Editing an antibody against a Legionella CDGSH zinc finger protein

The target was the iron-binding zinc finger CDGSH type domain-containing protein from Legionella.

Target sequence: MKKNNSYPNYFPIAYEVEAGKAYRWCGCGKSKQQPLCDREDCGELCKVYRALVTETVLFCACKKTKEPPFCDGSHSELLLKKK

Starting antibody Fv, numbered sequentially along each chain: VH: QVQLQESGPGLVKPSETLSLTCTVSGGSIILGLYQWGWIRQPPGKGLEWIGSILPFTITLYNPSLKSRVTISVDTSKNQFSLKMNSMTAADTAVYYCARGPVYPRTDGRYRIRLTFDYWGQGTLVTVSS VL: QSALTQPPSVSGAPGQRVAISCTGSSANSIADEDVHWYQQLPRTAPKLLIYGNSSRASGVPDRFSGSQSGTSASLVITGLQPEDEADYFCQSTRPRSLAQVFGTGTKVTVL

The two are predicted to dock like this:
């Protein structure tokens, strides 16, 4: 997969998940290993996702999703504000 | 309502590069959670997906074509484009651009459902010397 | 990448029921995947009919229905009408690569 680098990291991140594994999604935005958490201080904003199937999912990067840890299109609100 | 219109040459010489542009009106290409894709159909045959852009940081290509395909976006013009190198007679087809929402699956196991709900009218590209 | 397999043609008289199968190969299995269906009228672009196996797109009549069981999906047209004469394509998405795969297409003829 190829990233378009014309915009900041508002857009979702494609991530391959493996059946039976758990993933700690970074909801606080502070991780240096996005989209996954590498910190102890994110609290409730760090969401664990346990994959049932091996597939590619779209993790939220803008951290404003109403469906954590997945993208729901909330990045559009940020883009409209930037104009 | 979103409308898509293909533009580009109808005739390409063998070995040369096809360049097509899809102009999007009635909606902004950068908003929402949509894929923006190219699909082709040789005369009298079936549909073949070429590739898509998912909200602009993710580019997906048909594995059979990816060595010679590039899909790009121009957000200022509300357009996305296809370049396909090394064209042959086998590449003669109607080329469609299309958009589709990206949905979560209804059973919650697969978070991505990819469709094409708006299509351009298509443009015939003939590869001939 | 291999296309999904569909019968080349099916036919029925007005008012009858026709069904179109869509089957993956071992390399392109549709087990546990959503299948989508498109109608293509002559000399027009395809139109989304059914998504997520069984959900009708906006404006699609109730006589179109879809289902998926095991490695096969089906589109059913009941009360067949002359305007249903078209090509029909199924489509799925590979779970890891997200590659999108169309079926070989089925021509529906109304007798």
């Amino acid at each position: 997969m190829k990233k378009n680098n014309s915009y900041p990291n508002y857009f979702p991140i494609a991530y391959e998940v493996e059946a039976g594994k758990a993933y700690r999604w970074c909801g606080c935005g502070k991780s240096k290993q996005q989209p996954l958490c590498d910190r102890e201080d994110c609290g409730e904003l760090c969401k664990v996702y346990r994959a049932l199937v091996t597939e590619t999912v779209l993790f939220c990067a803008c951290k404003k999703t109403k469906e954590p840890p997945f993208c729901d299109g909330s990045h559009s609100e940020l883009l409209l504000k930037k104009k | 309502q979103v409308q898509l219109q293909e533009s580009g040459p109808g005739l390409v010489k063998p070995s040369e590069t096809l360049s097509l542009t899809c102009t999007v009106s009635g909606g902004s290409i950068i908003l929402g959670l949509y894929q923006w894709g190219w699909i082709r159909q040789p005369p009298g045959k079936g549909l073949e997906w070429i590739g898509s852009i998912l909200p602009f940081t993710i580019t997906l290509y048909n594995p059979s074509l990816k060595s010679r395909v590039t899909i790009s976006v121009d957000t200022s013009k509300n357009q996305f484009s296809l370049k396909m190198n090394s064209m042959t007679a086998a590449d003669t087809a109607v080329y469609y651009c299309a958009r589709g929402p990206v949905y979560p699956r209804t059973d919650g196991r697969y978070r991505i459902r990819l469709t094409f709900d708006y299509w351009g009218q298509g443009t015939l590209v003939t590869v001939s010397s | 990448q291999s296309a999904l397999t569909q019968p080349p043609s099916v036919s029925g008289a007005p008012g009858q029921r026709v069904a179109i199968s869509c089957t993956g190969s071992s390399a392109n299995s549709i087990a546990d995947e959503d299948v989508h269906w498109y109608q293509q009228l002559p000399r027009t672009a395809p139109k989304l009919l059914i998504y997520g196996n069984s959900s009708r797109a906006s404006g699609v009549p109730d006589r179109f229905s879809g289902s998926q069981s095991g490695t096969s999906a089906s589109l059913v047209i009941t009360g067949l009408q002359p305007e249903d004469e078209a090509d029909y394509f199924c489509q799925s998405t590979r779970p890891r690569s997200l590659a999108q795969v169309f079926g070989t297409g089925t021509k529906v003829t109304v007798l």

All structures and outcomes here are computed predictions, and real binding may differ.

Round 1 combined heavy-chain Gly32Asp, Thr59Ala and Ile112Phe with light-chain Arg96Ala, and came out far behind the starting design in the prediction. No reliable pose emerged. Heavy-chain Gly32 had hydrogen-bonded through its backbone to the target's His75 and Ser76, and light-chain Arg96 had formed a salt bridge with target Glu16. Crowding the first site or removing that charge could have hurt, but neither was isolated.

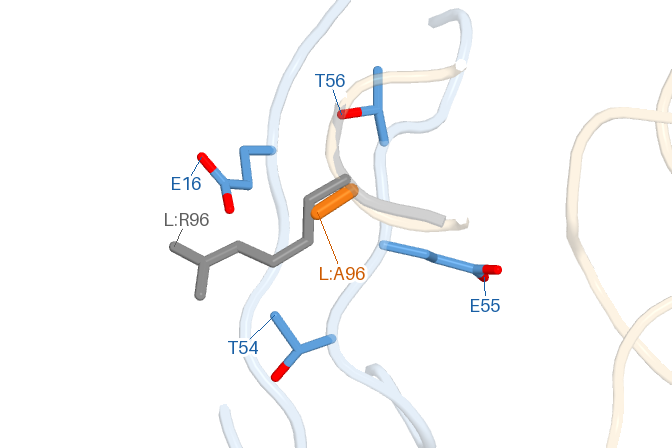
Light-chain Arg96Ala overlaid on the earlier pose near target Glu16 and Thr56, with the old side chain gray, the new one orange and target residues blue. Throughout, dashed lines are the polar contacts of just the one model drawn; some don't hold up in repeat predictions, and the text doesn't count them.

Round 2 made one edit, heavy-chain Arg111Phe, which was strongly disfavored by the calculation. This CDR-H3 arginine had only grazed the target's Glu55, yet the variant could not be placed with confidence. So faint a contact hardly explains the loss; perhaps the charge or the loop's shape mattered.

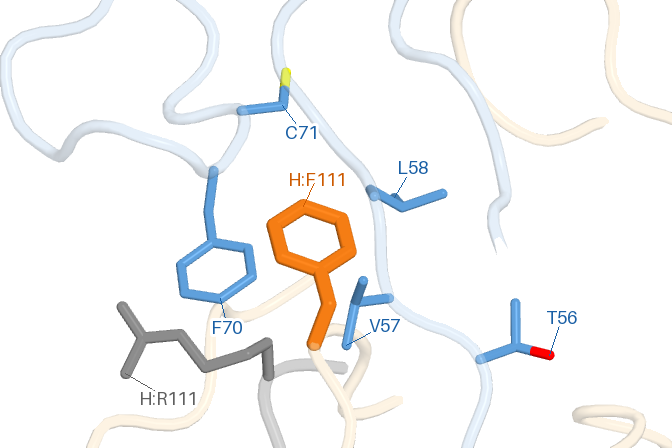
Heavy-chain Arg111Phe overlaid on the earlier pose near target Thr56, Val57 and Phe70.

In round 3, heavy-chain Leu60Glu was superior by the score and became the current lead. The CDR-H2 leucine had rested on the target's Met1, whereas glutamate found no lasting partner. Heavy-chain Thr57 exchanged packing on target Lys3 and a backbone bond to Asn4 for packing on Pro12, and heavy-chain Tyr110 reached target Tyr49. The benefit may have come from loosening the hold on the target's N-terminus and letting the loops resettle.

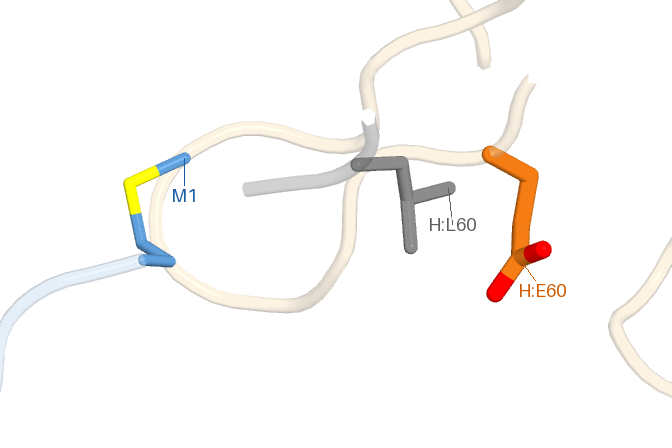
Heavy-chain Leu60Glu beside target Met1.

Round 4 brought heavy-chain Leu31Met, Ile53Val, Arg109Thr and Ile112Phe, a set computed to be unfavorable. Methionine kept the leucine's contacts with the target's helical Ser76, Leu79 and Leu80, while threonine gave up a faint touch on target Leu52. Phenylalanine extended the packing from target Leu58 to Val57 and Phe70. The broader contact did not bring a better result, and the cause remained unclear.

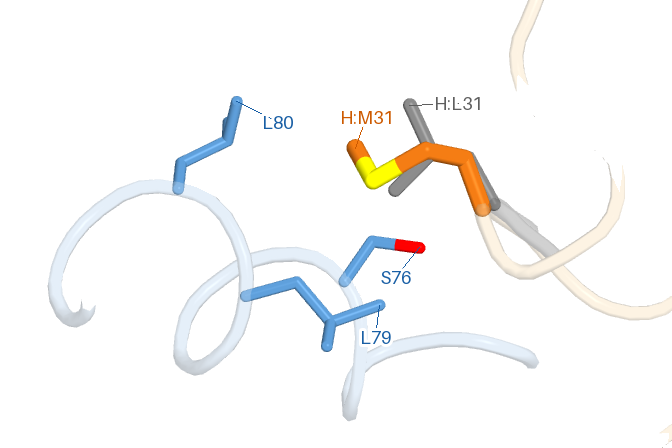
Heavy-chain Leu31Met beside target Ser76, Leu79 and Leu80.

Light-chain Arg96Lys, in round 5, came out about level with the current lead and was not kept. In the lead, this CDR-L3 arginine only brushed the target's Glu16, Thr54 and Glu55. Lysine leaned on Thr54 and preserved the positive charge near the two glutamates, which may explain the tolerance.

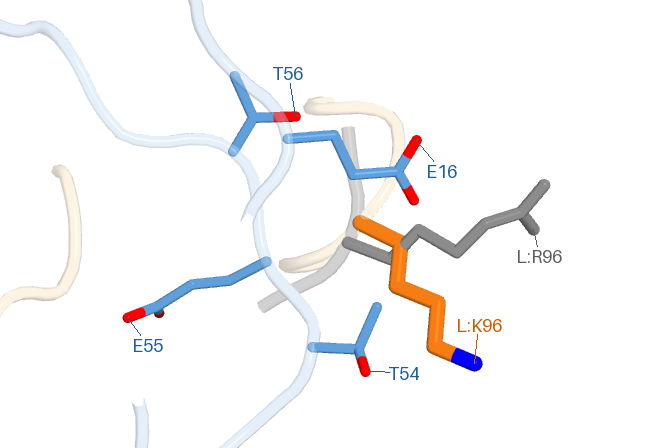
Light-chain Arg96Lys near target Glu16, Thr54 and Glu55.

Round 6 tried heavy-chain Leu33Glu, Phe56Val, Tyr110Ala and Arg111Val, and was far inferior by the score, with no dependable pose. Leu33 had lain against the target's Leu58 and Cys71, Phe56 against its Asn4 and Phe11, and Tyr110 against its Tyr49 and Phe70. Putting a charge into a nonpolar patch while removing two rings plausibly undermined the packing.

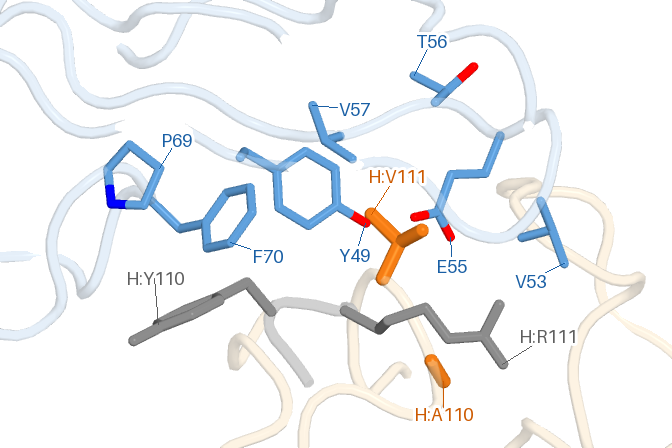
Heavy-chain Tyr110Ala and Arg111Val overlaid on the earlier pose near target Tyr49, Glu55 and Phe70.

For round 7, heavy-chain Thr57Val left the prediction essentially unchanged and was set aside. Threonine had touched the target's Pro12 and hydrogen-bonded to its backbone. Valine, similar in shape but without the hydroxyl, packed against both Phe11 and Pro12 of the target, apparently an even trade.

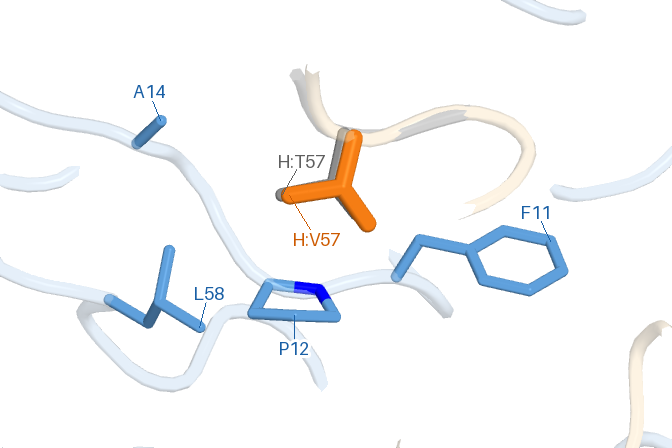
Heavy-chain Thr57Val beside target Phe11 and Pro12.

Round 8 joined heavy-chain Leu33Asn, Leu54Lys and Phe56Ser to light-chain Leu98Thr. The calculation disfavored it heavily and gave no trustworthy pose. Every edit made a hydrophobic residue polar, where the originals had met the target's Leu58, Cys71, Phe11 or Thr56. That largely nonpolar surface probably offered little to compensate for burying polar groups.

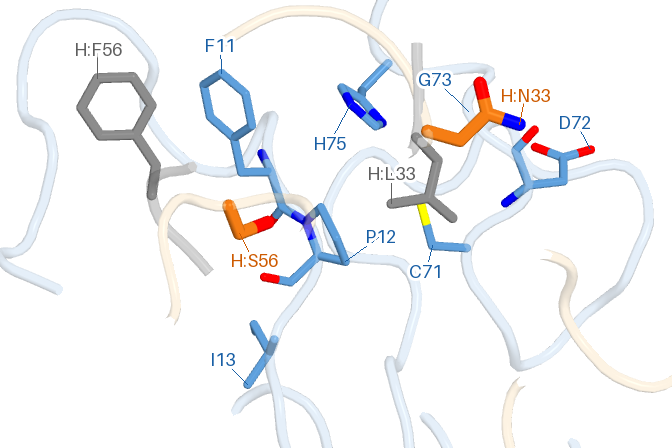
Heavy-chain Leu33Asn and Phe56Ser overlaid on the earlier pose near target Phe11 and Cys71.

Heavy-chain Phe56Tyr, Thr57Met and Tyr110Val, with light-chain Ser97Asn, made up round 9 and fell far behind in the prediction. The pose was uncertain. Methionine may have been too long for the spot beside target Pro12, or valine too short to replace the ring against target Tyr49 and Phe70. The light-chain serine had made no consistent contact.

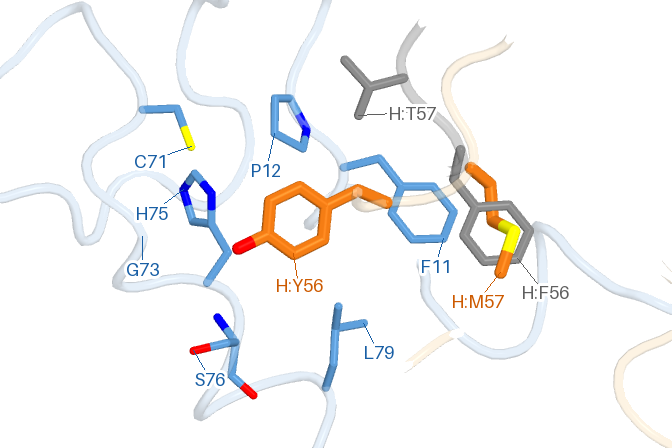
Heavy-chain Phe56Tyr and Thr57Met near target Phe11 and Pro12.

Round 10 changed the heavy chain by Leu54Val, Pro55Asn, Thr57Ser and Tyr110Ser, and was computed to be highly unfavorable. Again no convincing pose appeared. Leu54 and Pro55 had merely skimmed the target's Leu58 and Phe11, so losing the firmer packing of Thr57 and Tyr110 was a reasonable suspect, though a reshaped CDR-H2 was possible too.

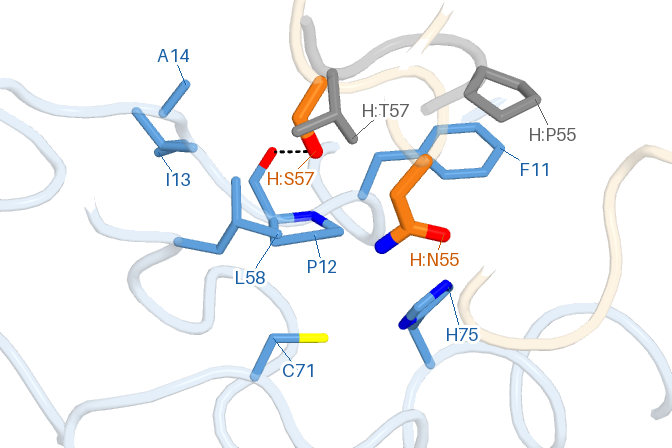
Heavy-chain Thr57Ser and Pro55Asn near target Phe11, Pro12 and Leu58.

In round 11, heavy-chain Leu33Ile roughly tied with the current lead, which stayed in place. The CDR-H1 side chain kept the target's Cys71 but swapped Leu58 for Asp72 and Gly73, while heavy-chain Tyr110 lost target Tyr49. This site seemed to accept a different shape when size and hydrophobicity were preserved.

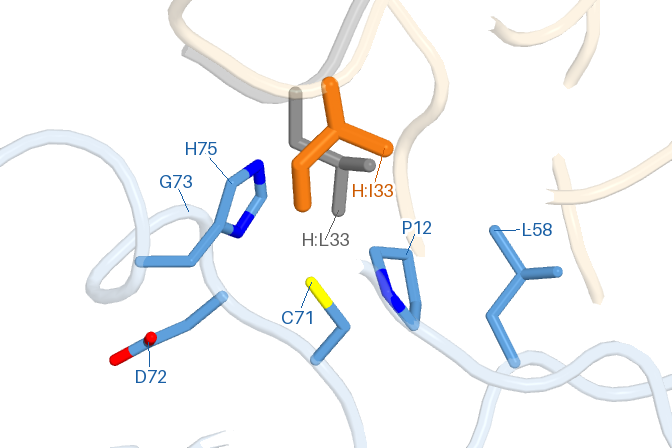
Heavy-chain Leu33Ile among target Leu58, Cys71, Asp72 and Gly73.

Round 12 used heavy-chain Ile30Leu, Phe56Met, Tyr110Phe and Arg111Lys, and proved inferior by the score. Leucine added the target's Tyr7 to a contact with Phe11, and lysine grazed target Glu55 as arginine had. Methionine lost target Asn4, however, and phenylalanine held target Phe70 but not Tyr49. These conservative edits kept a pose, though the thinner packing at those two sites may have cost them.

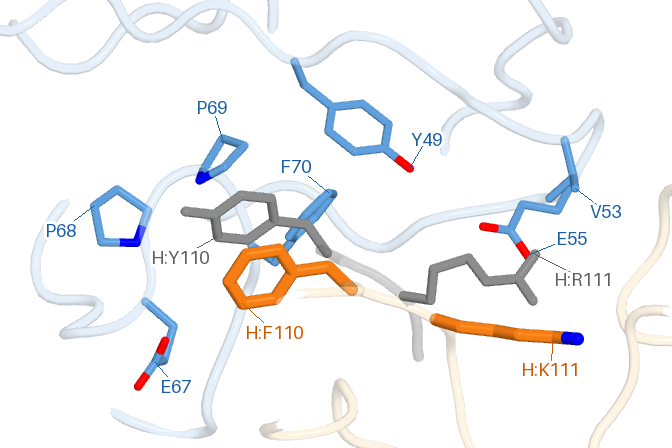
Heavy-chain Tyr110Phe and Arg111Lys near target Tyr49, Glu55 and Phe70.

Round 13 combined heavy-chain Ile30Ser, Ile58Leu and Pro104Trp with light-chain Leu98Gly. It was sharply disfavored by the calculation, which found no secure pose. Serine and glycine removed side chains that had covered the target's Phe11 and Thr56, and tryptophan added bulk where proline had just reached target Cys71. Any of these, or reshaping the residue against target Ala14, could have contributed.

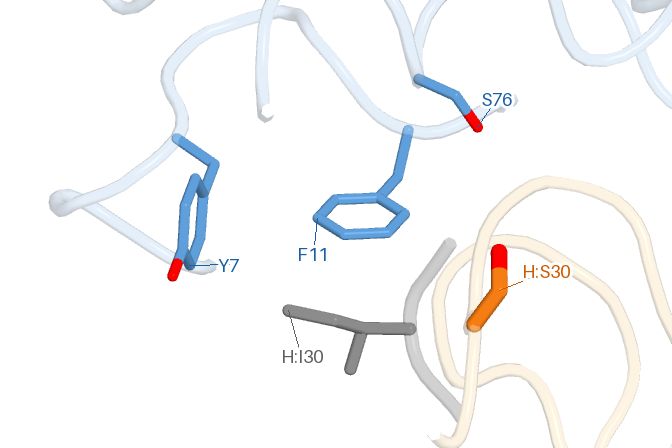
Heavy-chain Ile30Ser overlaid on the earlier pose near target Tyr7, Phe11 and Ser76.

Round 14 introduced heavy-chain Phe56Tyr, Thr57Val, Pro104Leu and Ile112Asn, came out ahead in the prediction, and became the current lead. Tyrosine packed against the target's Tyr7 and Phe11, valine against its Phe11 and Pro12, and leucine against its Glu67 and Phe70. Asparagine traded packing on target Leu58 for a hydrogen bond to the backbone of target Thr56. Fuller coverage of the target's rings may have helped, but no single edit could be credited: the valine had been neutral alone, and the tyrosine had appeared in round 9.

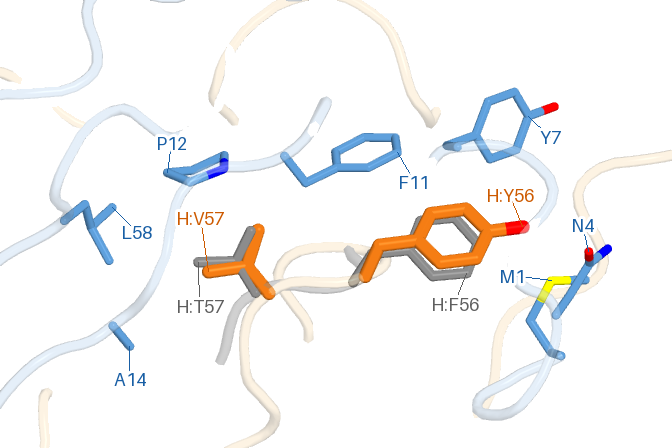
Heavy-chain Phe56Tyr and Thr57Val near target Tyr7, Phe11 and Pro12.

Round 15 returned to light-chain Arg96Lys, which was neither favored nor disfavored and was not adopted. Arginine now formed a salt bridge with the target's Glu16. Lysine lost it but retained the packing on target Thr54 and the backbone hydrogen bond to target Thr56, suggesting that the bridge itself was not decisive.

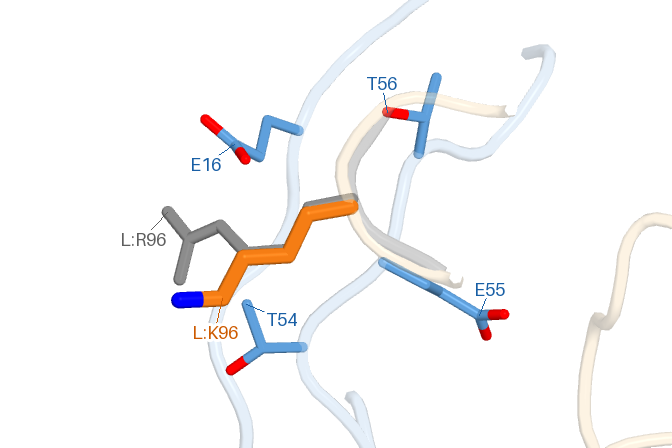
Light-chain Arg96Lys near target Glu16, Thr54 and Thr56.

In round 16, heavy-chain Gln35Phe, Pro55Val and Glu60Asn accompanied light-chain Arg96Lys. The set was computed to be favorable and became the current lead. Lysine this time kept the salt bridge to target Glu16, and heavy-chain Leu54 settled against target Leu58. Heavy-chain positions 35 and 60 had no persistent target contact before or after, and 55 still only brushed target Phe11. Since lysine alone had twice been neutral, an indirect effect on the loops seemed plausible.

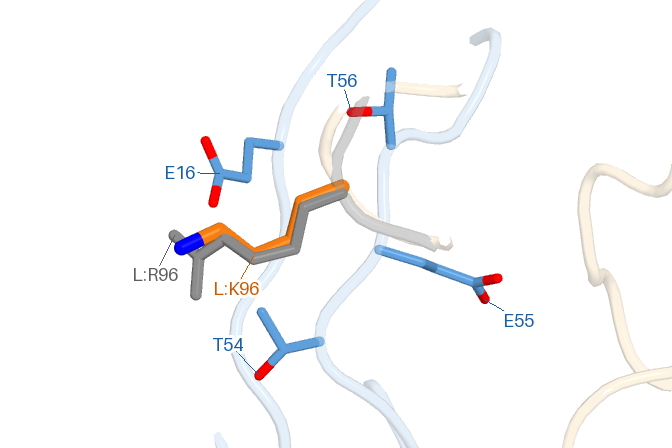
Light-chain Arg96Lys beside target Glu16, Thr54, Glu55 and Thr56.

Round 17 tested heavy-chain Ile30Val, Leu33Lys, Arg109Lys and Arg113Gly, and landed far behind in the prediction, without a credible pose. Lysine at 33 put a charge where leucine had met the target's Leu58 and Cys71, echoing the earlier polar replacements. Altered packing on target Phe11 and Leu52, or a glycine loosening CDR-H3, could also have mattered.

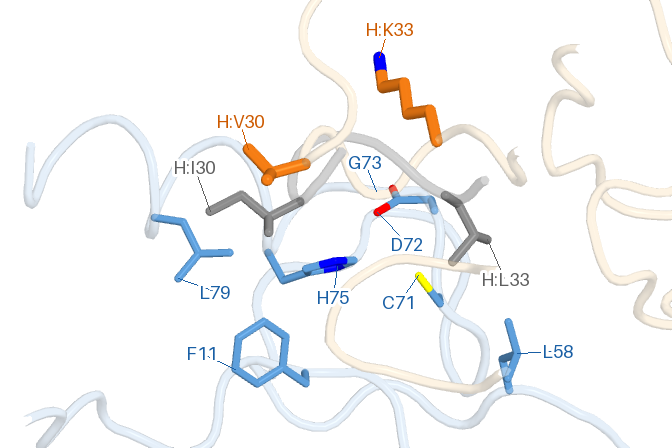
Heavy-chain Leu33Lys and Ile30Val near target Phe11, Leu58 and Cys71.

Round 18 restored starting residues through heavy-chain Val55Pro, Tyr56Phe and Asn112Ile and light-chain Lys96Arg, and was inferior by the score. Phenylalanine lost the tyrosine's hydrogen bond to target Asn4 and its packing on target Tyr7. Isoleucine packed against target Thr56 and Leu58, but arginine only skimmed target Thr54, and light-chain Pro95 lost its hold on target Glu55 and Thr56. CDR-L3 appeared to have loosened from that strand, although the edit responsible was not isolated.

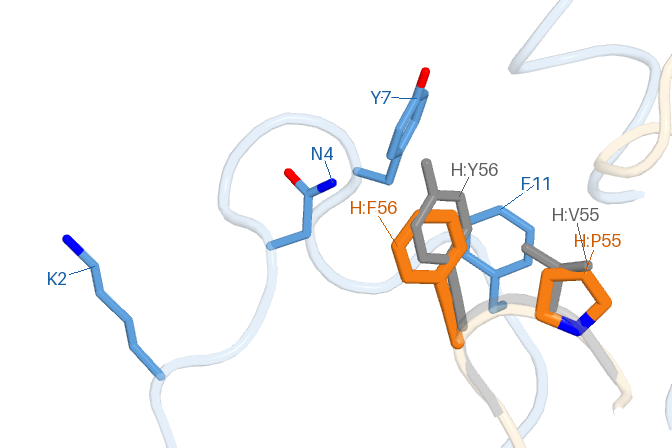
Heavy-chain Tyr56Phe and Val55Pro near target Asn4, Tyr7 and Phe11.

The best design was therefore the one from round 16, far superior to the start by the score, with a moderately confident predicted interface. It carried heavy-chain Gln35Phe, Pro55Val, Phe56Tyr, Thr57Val, Leu60Asn, Pro104Leu and Ile112Asn, plus light-chain Arg96Lys.

Final sequence: VH: QVQLQESGPGLVKPSETLSLTCTVSGGSIILGLYFWGWIRQPPGKGLEWIGSILVYVITNYNPSLKSRVTISVDTSKNQFSLKMNSMTAADTAVYYCARGPVYLRTDGRYRNRLTFDYWGQGTLVTVSS VL: QSALTQPPSVSGAPGQRVAISCTGSSANSIADEDVHWYQQLPRTAPKLLIYGNSSRASGVPDRFSGSQSGTSASLVITGLQPEDEADYFCQSTRPKSLAQVFGTGTKVTVL

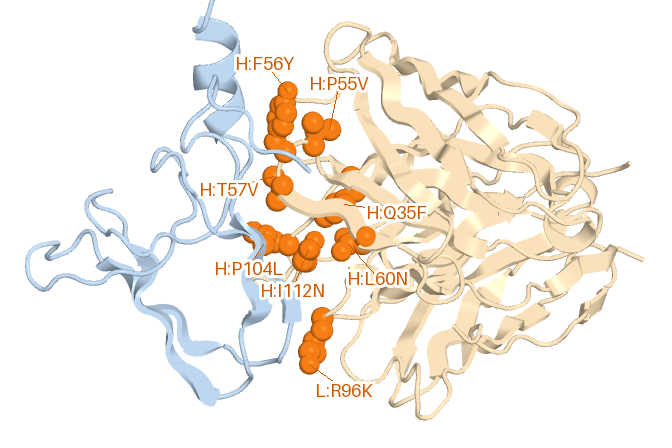
The final complex, with the target pale blue, the binder pale orange and side chains that differ from the start as orange spheres.

The predictions favored a mostly hydrophobic heavy-chain surface. Ile30, Tyr56 and Val57 covered the target's Phe11, with the tyrosine also hydrogen-bonding to target Asn4. Heavy-chain Leu31 lay on the target's helix at Leu79 and Leu80, next to the backbone bonds of Gly32. Heavy-chain position 33 suited leucine or isoleucine against target Cys71, and Tyr110 supplied a ring against target Val57 and Phe70 and a hydrogen bond to the Leu58 backbone. On the light chain, the favored arrangement had Pro95, position 96 and Leu98 along the target's strand at Thr56, with lysine or arginine at 96 facing target Glu16. Heavy-chain position 60 did better polar than as a leucine on target Met1.

The calculation disfavored polar or charged residues at heavy-chain 33 and small ones at heavy-chain 56 or 110, though these were only tried alongside other edits. The clearest single change to avoid was heavy-chain Arg111Phe, at a position that scarcely met the target.